The target is a bacterial HIT domain-containing protein. The site of interest takes in its N-terminal helix, a nearby strand and the surrounding loops.

Target sequence: MDCIFCKIASKLIKAELVDETGDLVVIKDASPQAPVHLLVIPKKHYTSILDCATDTRLMGEMAAAAVRAATRAGIDASGFRIAVNTNDEGGQTVFHLHMHVLGGRQLTGRLG

The starting design is a helical minibinder of 83 residues: GRAEIERILAPVRAYVRRRLSPSEEEAYRQIVNSLRIFAVYSGAELTAADYIASIRESLDARPPDMSPGDLAIDVLARVMARA

Structure prediction before any mutation:
């Protein structure tokens, strides 16, 4: 509810939004790992994907938003990666569900 | 820019590290990450001392069973009150 991503999604913190829908905001990652590194963030606070595992509509909307944002960023044809990290060993560092969009360079094939 | 933010936050990270026990790694990560995100996105012109004062107030007032996430939320709220 009061976490950093909640505050960004509710516009209490004036982050530059790359895109916004009724349920989602898209922002640039604060510490980018690639030339294009975006975060797709639900406005509602879910701690992780575990909290919305059966909400296929939300997950579909997040994936669609990621595709739109990647296309707008010009990385659809060259390729991009999406990732949702879950809990400590999954690499989650903000406990508000978010999907990473990474591209704009050659990514490695490693997943871990 | 980002170099200035890192210069301000380096002593802040050191302070958080010194105040938390080694077993509180999750609280450290959540506080530091939340403040870095805030500093990048808010455009607030806070000094290292401003961040440290907010952290000190939060840590001094914390109940013994406060979760890492709630602690990071409390710190962030105190930082925003100064911005």
């Amino acid at each position: 509810m009061d976490c950093i991503f909640c505050k960004i999604a509710s516009k209490l913190i004036k982050a530059e939004l790359v895109d916004e829908t009724g349920d989602l905001v898209v922002i640039k990652d604060a510490s980018p790992q690639a030339p294009v590194h975006l975060l797709v963030i639900p406005k509602k606070h879910y701690t992780s994907i575990l909290d919305c595992a059966t909400d296929t509509r939300l997950m579909g909307e997040m994936a669609a938003a990621a595709v739109r944002a990647a296309t707008r960023a010009g990385i659809d044809a060259s390729g991009f990666r999406i990732a949702v990290n879950t809990n400590d060993e999954g690499g989650q560092t903000v406990f508000h569900l978010h999907m990473h969009v990474l591209g704009g360079r050659q990514l490695t094939g490693r997943l871990g | 820019g980002r170099a200035e933010i890192e210069r301000i936050l380096a002593p802040v990270r050191a302070y958080v590290r010194r105040r938390l026990s080694p077993s509180e790694e999750e609280a450290y990560r959540q506080i530091v990450n939340s403040l870095r995100i805030f500093a990048v996105y808010s455009g607030a012109e806070l000094t290292a001392a401003d961040y440290i004062a907010s952290i000190r107030e939060s840590l001094d007032a914390r109940p013994p069973d406060m979760s890492p996430g709630d602690l990071a939320i409390d710190v962030l709220a105190r930082v925003m009150a100064r911005a």

All structures and binding effects here are computed, not measured. Each mutant is made from the parent, the best design so far, and compared with it. Swaps always refer to the binder.

Q30M replaces a glutamine in helix 2, whose contacts are unknown because the starting design has no reliable docked position. When placed in the parent, it is predicted to shift binding unfavorably. The mutant has no reliable position either, so the cause is unclear.

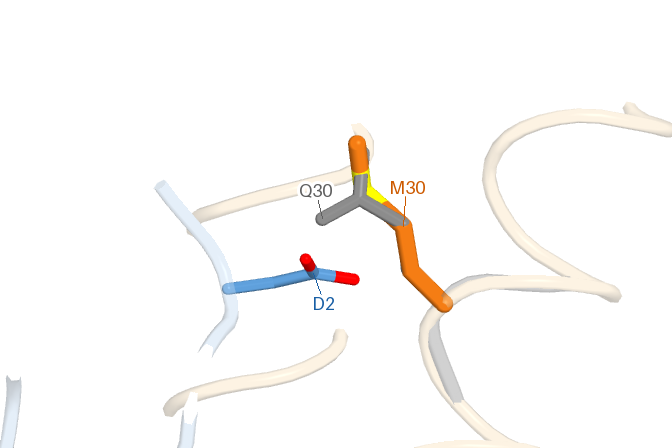
Q30M near target Asp2, with the old binder laid onto the new pose, the old side chain gray, the new one orange and target residues blue. The close-ups each come from a single predicted structure, whose polar contacts are dashed; some don't hold up in repeat predictions, and the text doesn't count them.

S34M/I37R changes two more helix 2 residues with unknown partners. It seems from the prediction that this variant binds less strongly than the parent. Its placement stays uncertain, and the effects of added bulk and added charge cannot be separated.

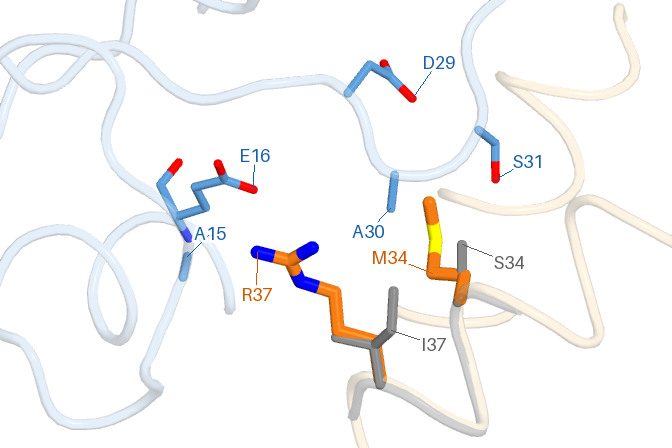
S34M/I37R near target Ala15, Glu16 and Asp29 to Ser31, with the old binder laid onto the new pose.

F38I/Y41M removes two aromatic rings from helix 2, again without known contacts. The variant is expected to bind less avidly than the parent. No dependable complex emerges to explain why.

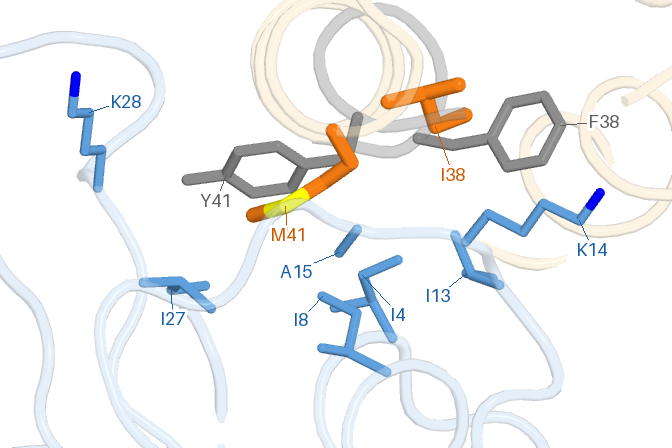
F38I/Y41M among target residues including Ile4, Ile8, Ile13 and Ile27.

Y41E changes the same tyrosine alone, to an acid. In the parent, it shifts computed binding unfavorably. The docking remains unresolved, though the result suggests that tyrosine offers something glutamate cannot.

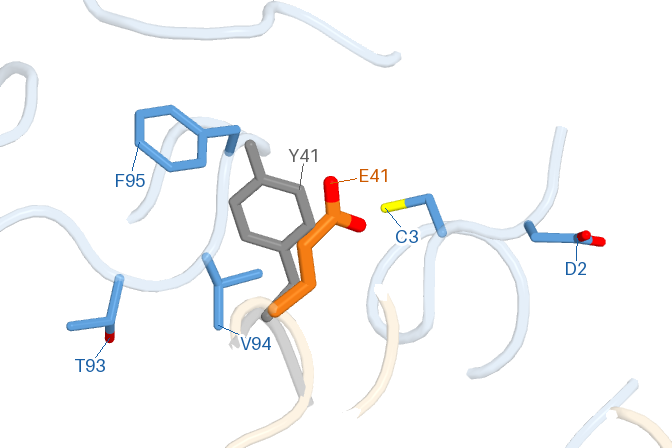
Y41E near target Asp2, Cys3 and Thr93 to Phe95, with the old binder laid onto the new pose.

S34T adds a methyl group to Ser34 in helix 2, whose partners are unknown. It seems that this variant binds more strongly than the parent in the model. The binder now takes a definite position, with Thr34 grazing target Ile4. A small branched side chain may fit well against that hydrophobic residue. This mutant becomes the parent.

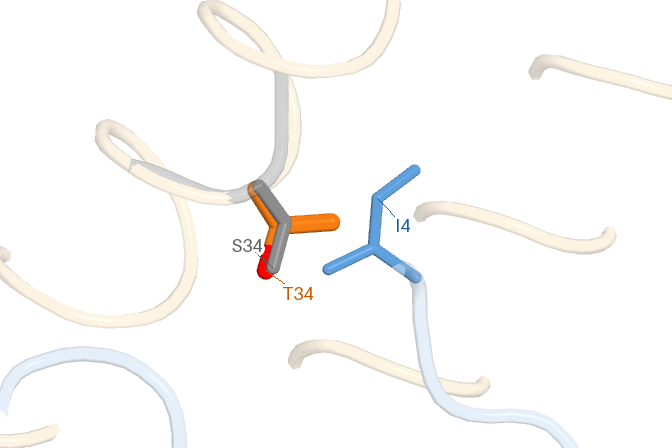
S34T beside target Ile4.

T34S/F38T restores serine beside target Ile4 and replaces Phe38, which rests on target Ile13. The variant is predicted to bind far less avidly than the parent. The defined docking disappears. Returning to serine could account for that alone, so the cost of F38T is uncertain.

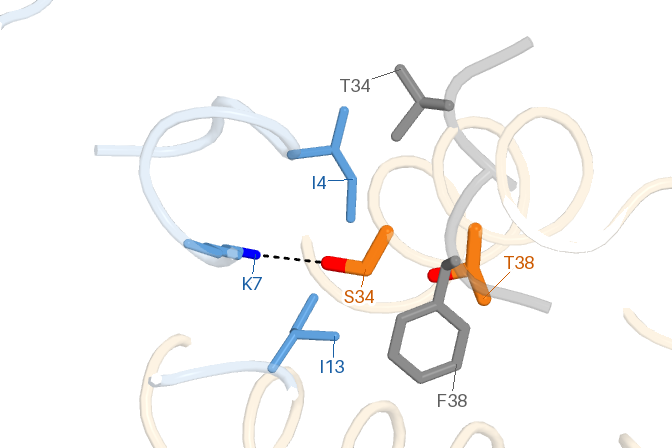
T34S/F38T with target Ile4, Lys7 and Ile13.

L76A shortens a helix 4 leucine that lies against target Ile4 and Lys7. Placed in the parent, it shifts modelled binding sharply for the worse. The binder no longer settles in one place, probably because alanine cannot cover Ile4 and the aliphatic stem of Lys7.

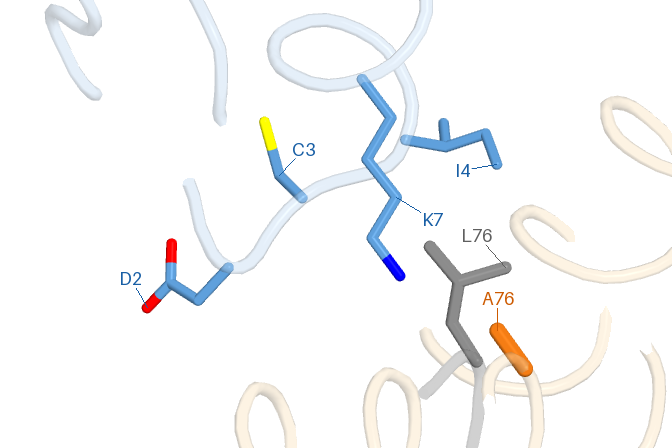
L76A with target Asp2, Cys3, Ile4 and Lys7.

Y41M replaces a tyrosine that now contacts target Ile8, Ala15, Ile27 and Ala30 and hydrogen bonds to the backbone of Lys28 and Ala30. By computation, this variant seems to bind far less strongly than the parent. Its position becomes uncertain. Methionine is hydrophobic but lacks the ring and hydroxyl that plausibly anchor helix 2.

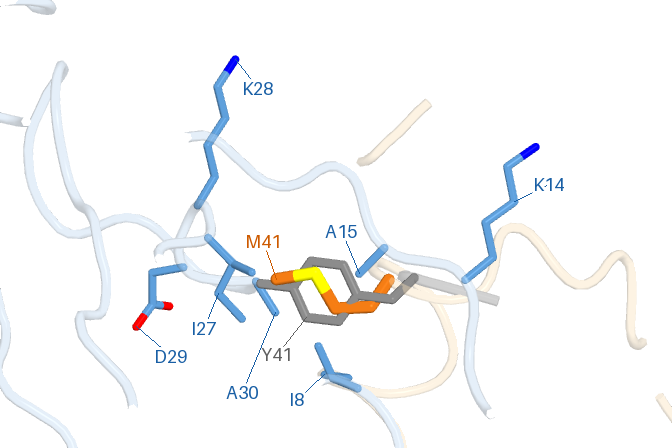
Y41M with target residues including Ile8, Ala15, Ile27, Lys28 and Ala30.

M80W enlarges a helix 4 methionine nestled against target Lys7, Leu12 and Ile13. The variant is expected to bind much less avidly than the parent. No reliable complex remains, perhaps because a rigid indole cannot fit where a flexible chain does.

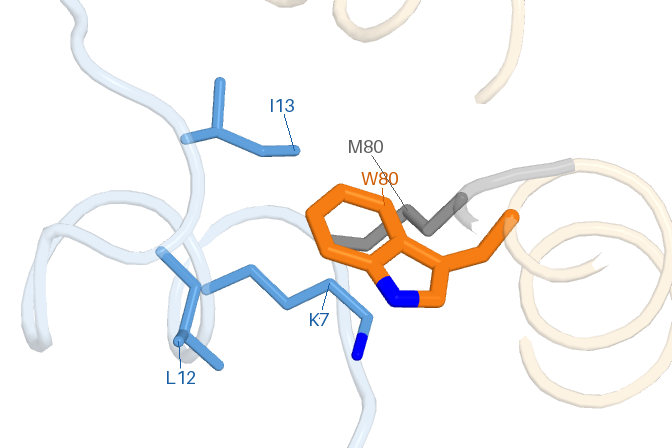
M80W with target Lys7, Leu12 and Ile13.

R2K/R29E changes Arg2 in helix 1, which brushes target Ala30, Ser31 and Pro32, and Arg29 in helix 2, which forms a salt bridge with target Asp88. In the parent, the pair shifts predicted binding unfavorably. Lys2 holds no lasting contact, Glu29 only skims target Thr93, and binder Asn33 loses its hydrogen bond to the Thr93 backbone. Charge reversal near Asp88 is a plausible cause, though neither swap is tested alone.

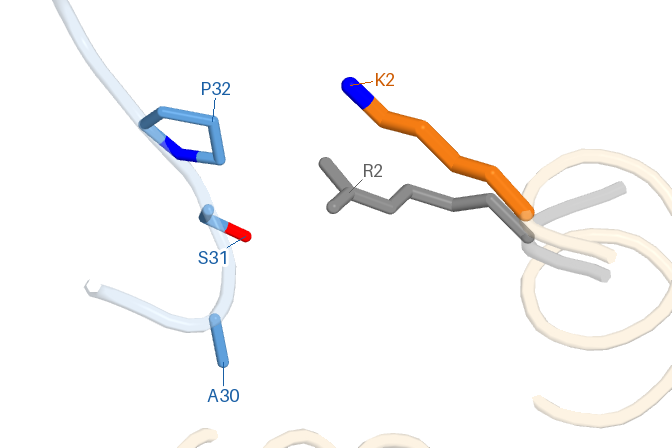
R2K with target Ala30, Ser31 and Pro32.

L76P/M80Q changes the helix 4 residues that together cover target Ile4, Lys7, Leu12 and Ile13. It seems that modelled binding is far weaker than the parent's. The docking is again unresolved. Proline may distort the helix, and glutamine may be too polar for this patch.

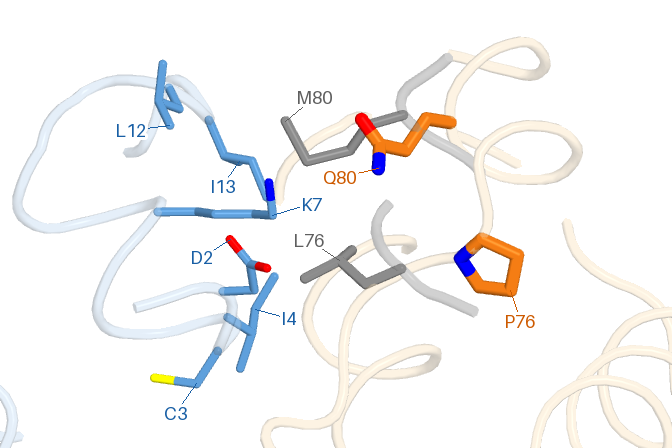
L76P/M80Q with target residues including Ile4, Lys7, Leu12 and Ile13.

E26S/G69T replaces Glu26 in helix 2, close to the likewise negative target Asp88, and Gly69 in helix 4, which has no regular partner. The variant is predicted to bind far more avidly than the parent. Ser26 hydrogen bonds to Asp88, and Thr69 lightly touches target Phe95. Binder Arg29 and Asn33 settle against target Thr93, and Thr34 against target Ile4. In exchange, Asn33 loses its bond to the Thr93 backbone, binder Arg36 its bond to target Ser31, and Tyr41 its packing with target Ile8. Trading repulsion for a hydrogen bond probably helps, but replacing a flexible glycine may too. Both swaps carry forward.

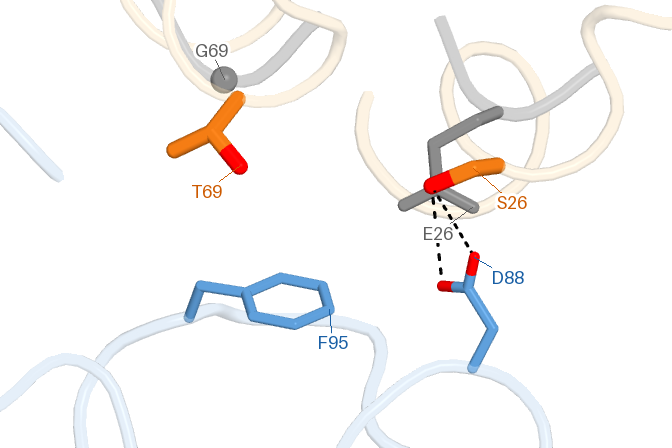
E26S/G69T with target Asp88 and Phe95.

N33A/I73N changes Asn33 in helix 2, which contacts target Thr93 and still makes a hydrogen bond to it, and Ile73 in helix 4, which sits on target Asp2 and Cys3. Placed in the parent, the pair shifts computed binding favorably. Ala33 just reaches target Thr93 and Val94, while Asn73 keeps the isoleucine's partners. Binder Arg36 gains a hydrogen bond to the target Ala30 backbone, although Arg29 stops packing against Thr93 and Tyr41 against Ala30. Alanine may steady the helix, and asparagine may suit the target's polar N-terminus. Both swaps are kept.

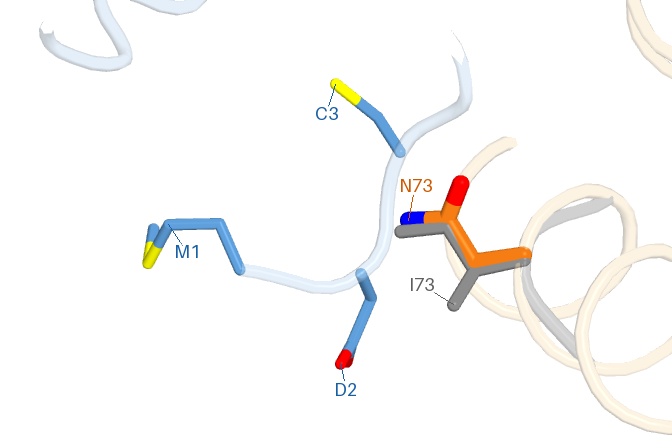
I73N with target Met1, Asp2 and Cys3.

R2E/A27L alters Arg2, now resting on target Pro32, and Ala27 in helix 2, which has no lasting target contact. In the prediction, this variant seems to bind about as strongly as the parent. Neither new residue engages the target, while binder Tyr41 picks up target Ile27. The Pro32 contact appears dispensable, and the parent stays.

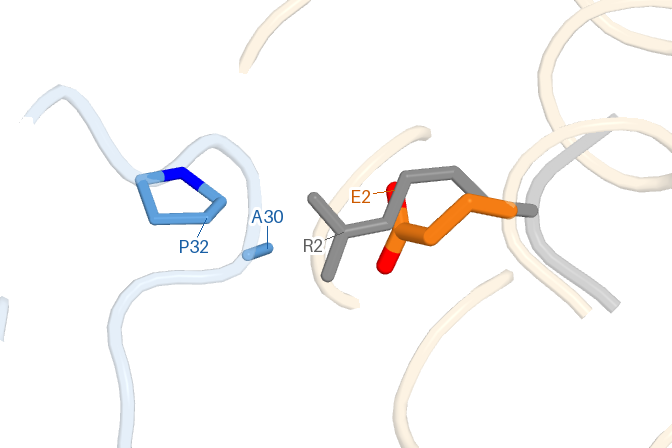
R2E with target Ala30 and Pro32.

Q30V replaces the glutamine that now lies against target Phe95. The variant is expected to bind far less avidly than the parent. Val30 contacts target Thr93 instead, and binder Tyr41 regains target Ala30. Valine is probably too short to reach Phe95. Length may not be enough, since methionine also fares worse in the starting design.

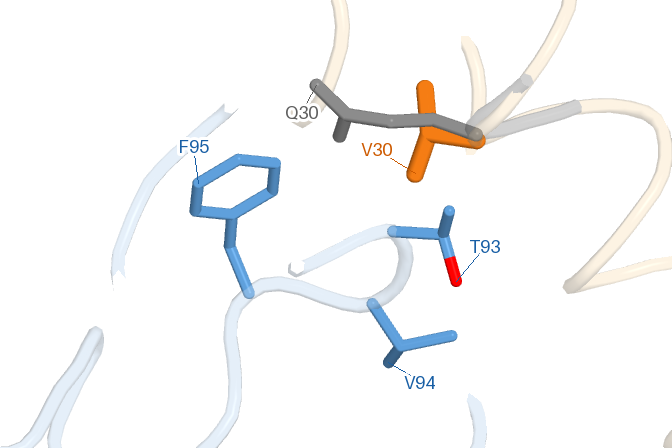
Q30V with target Thr93, Val94 and Phe95.

F38Q/L76S puts polar residues in place of Phe38, on target Ile4 and Ile13, and Leu76, on target Ile4 and Lys7. In the parent, the pair causes a large unfavorable shift in predicted binding. Gln38 keeps only Ile4, Ser76 scarcely reaches the leucine's partners, and binder Met80 loses Lys7. Poorer hydrophobic cover of the target helix is the likely reason.

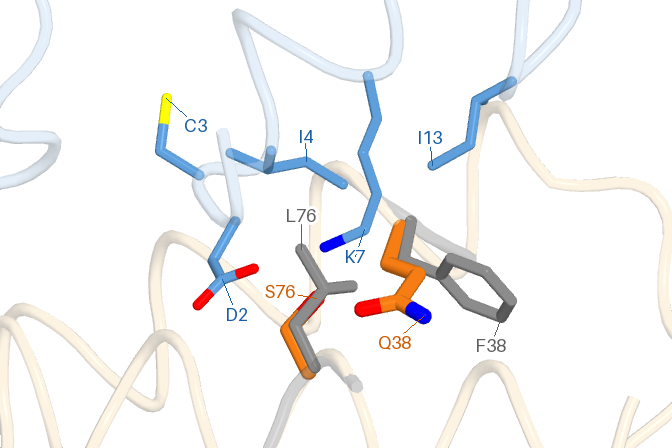
F38Q/L76S with target Asp2, Cys3, Ile4, Lys7 and Ile13.

R56E/D60E changes two helix 3 residues with no sustained target contact. It seems that computed binding is about as strong as the parent's. Neither glutamate engages the target, which probably explains the tolerance. The swaps are not carried forward.

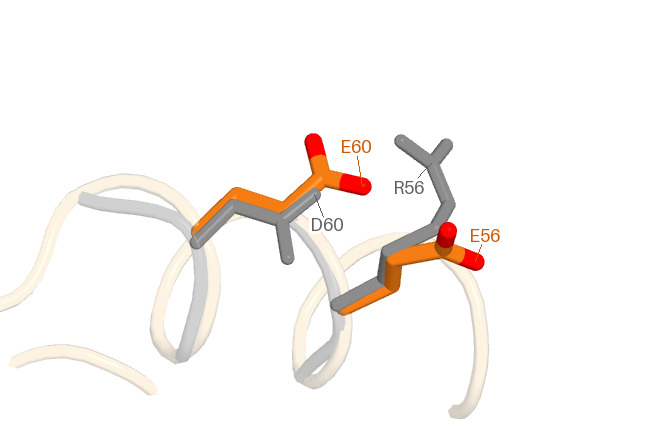
R56E/D60E, with no target residue near enough to draw.

Y41W/L76W puts tryptophan at Tyr41, which touches target Ala15 and hydrogen bonds to the Lys28 backbone, and at Leu76, on target Ile4 and Lys7. The variant is predicted to bind far less avidly than the parent. It loses its defined position, possibly because one or both indoles are too bulky, or because the tyrosine hydroxyl is gone.

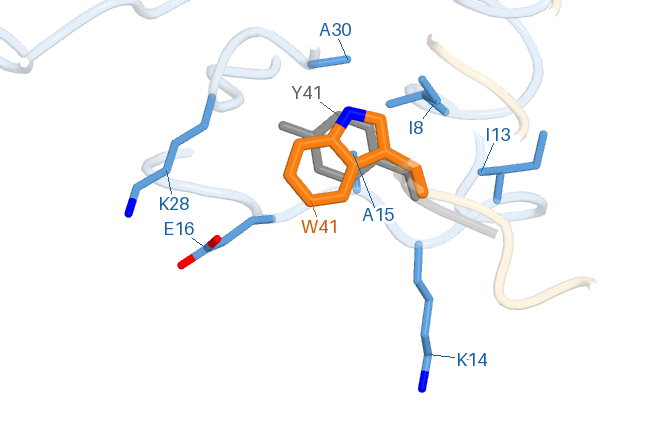
Y41W with target residues including Ile8, Ala15, Lys28 and Ala30.

The best design overall is E26S/N33A/S34T/G69T/I73N, which has a confidently modelled interface and is predicted to bind far better than the start.

Final sequence: GRAEIERILAPVRAYVRRRLSPSEESAYRQIVATLRIFAVYSGAELTAADYIASIRESLDARPPDMSPTDLANDVLARVMARA

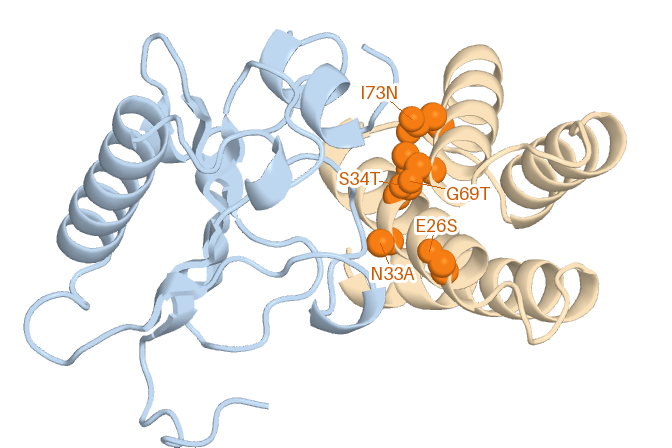
The final complex, with the target pale blue, the binder pale orange and side chains that differ from the start as orange spheres.

The predictions favor a binder whose helices 2 and 4 cover the target's N-terminal hydrophobic patch with closely fitting side chains. Binder Thr34, Ile37, Phe38 and Leu76 converge on target Ile4, Ile37 also reaches target Phe5, and Met80 spans target Lys7 and Ile13. Single swaps support threonine at 34, leucine at 76 and flexible methionine at 80, while Ile37 and Phe38 are tested only in combination. Position 41 favors tyrosine, which both packs against target Ala15 and hydrogen bonds to the target backbone.

Around this core, the predictions favor glutamine at 30 against target Phe95 and, on the evidence of paired swaps, a small neutral hydrogen bond donor at 26 facing target Asp88, along with binder Ala33, Thr69 and Asn73. In the final model, binder Arg36 hydrogen bonds to target Ala30 and Ser31, and Val40 rests on Ala30, though neither is varied. Binder positions 2, 27, 56 and 60 appear more tolerant. The predictions argue against acids near Asp88, small or polar replacements for the large core residues, tryptophan in their place, and proline within helix 4.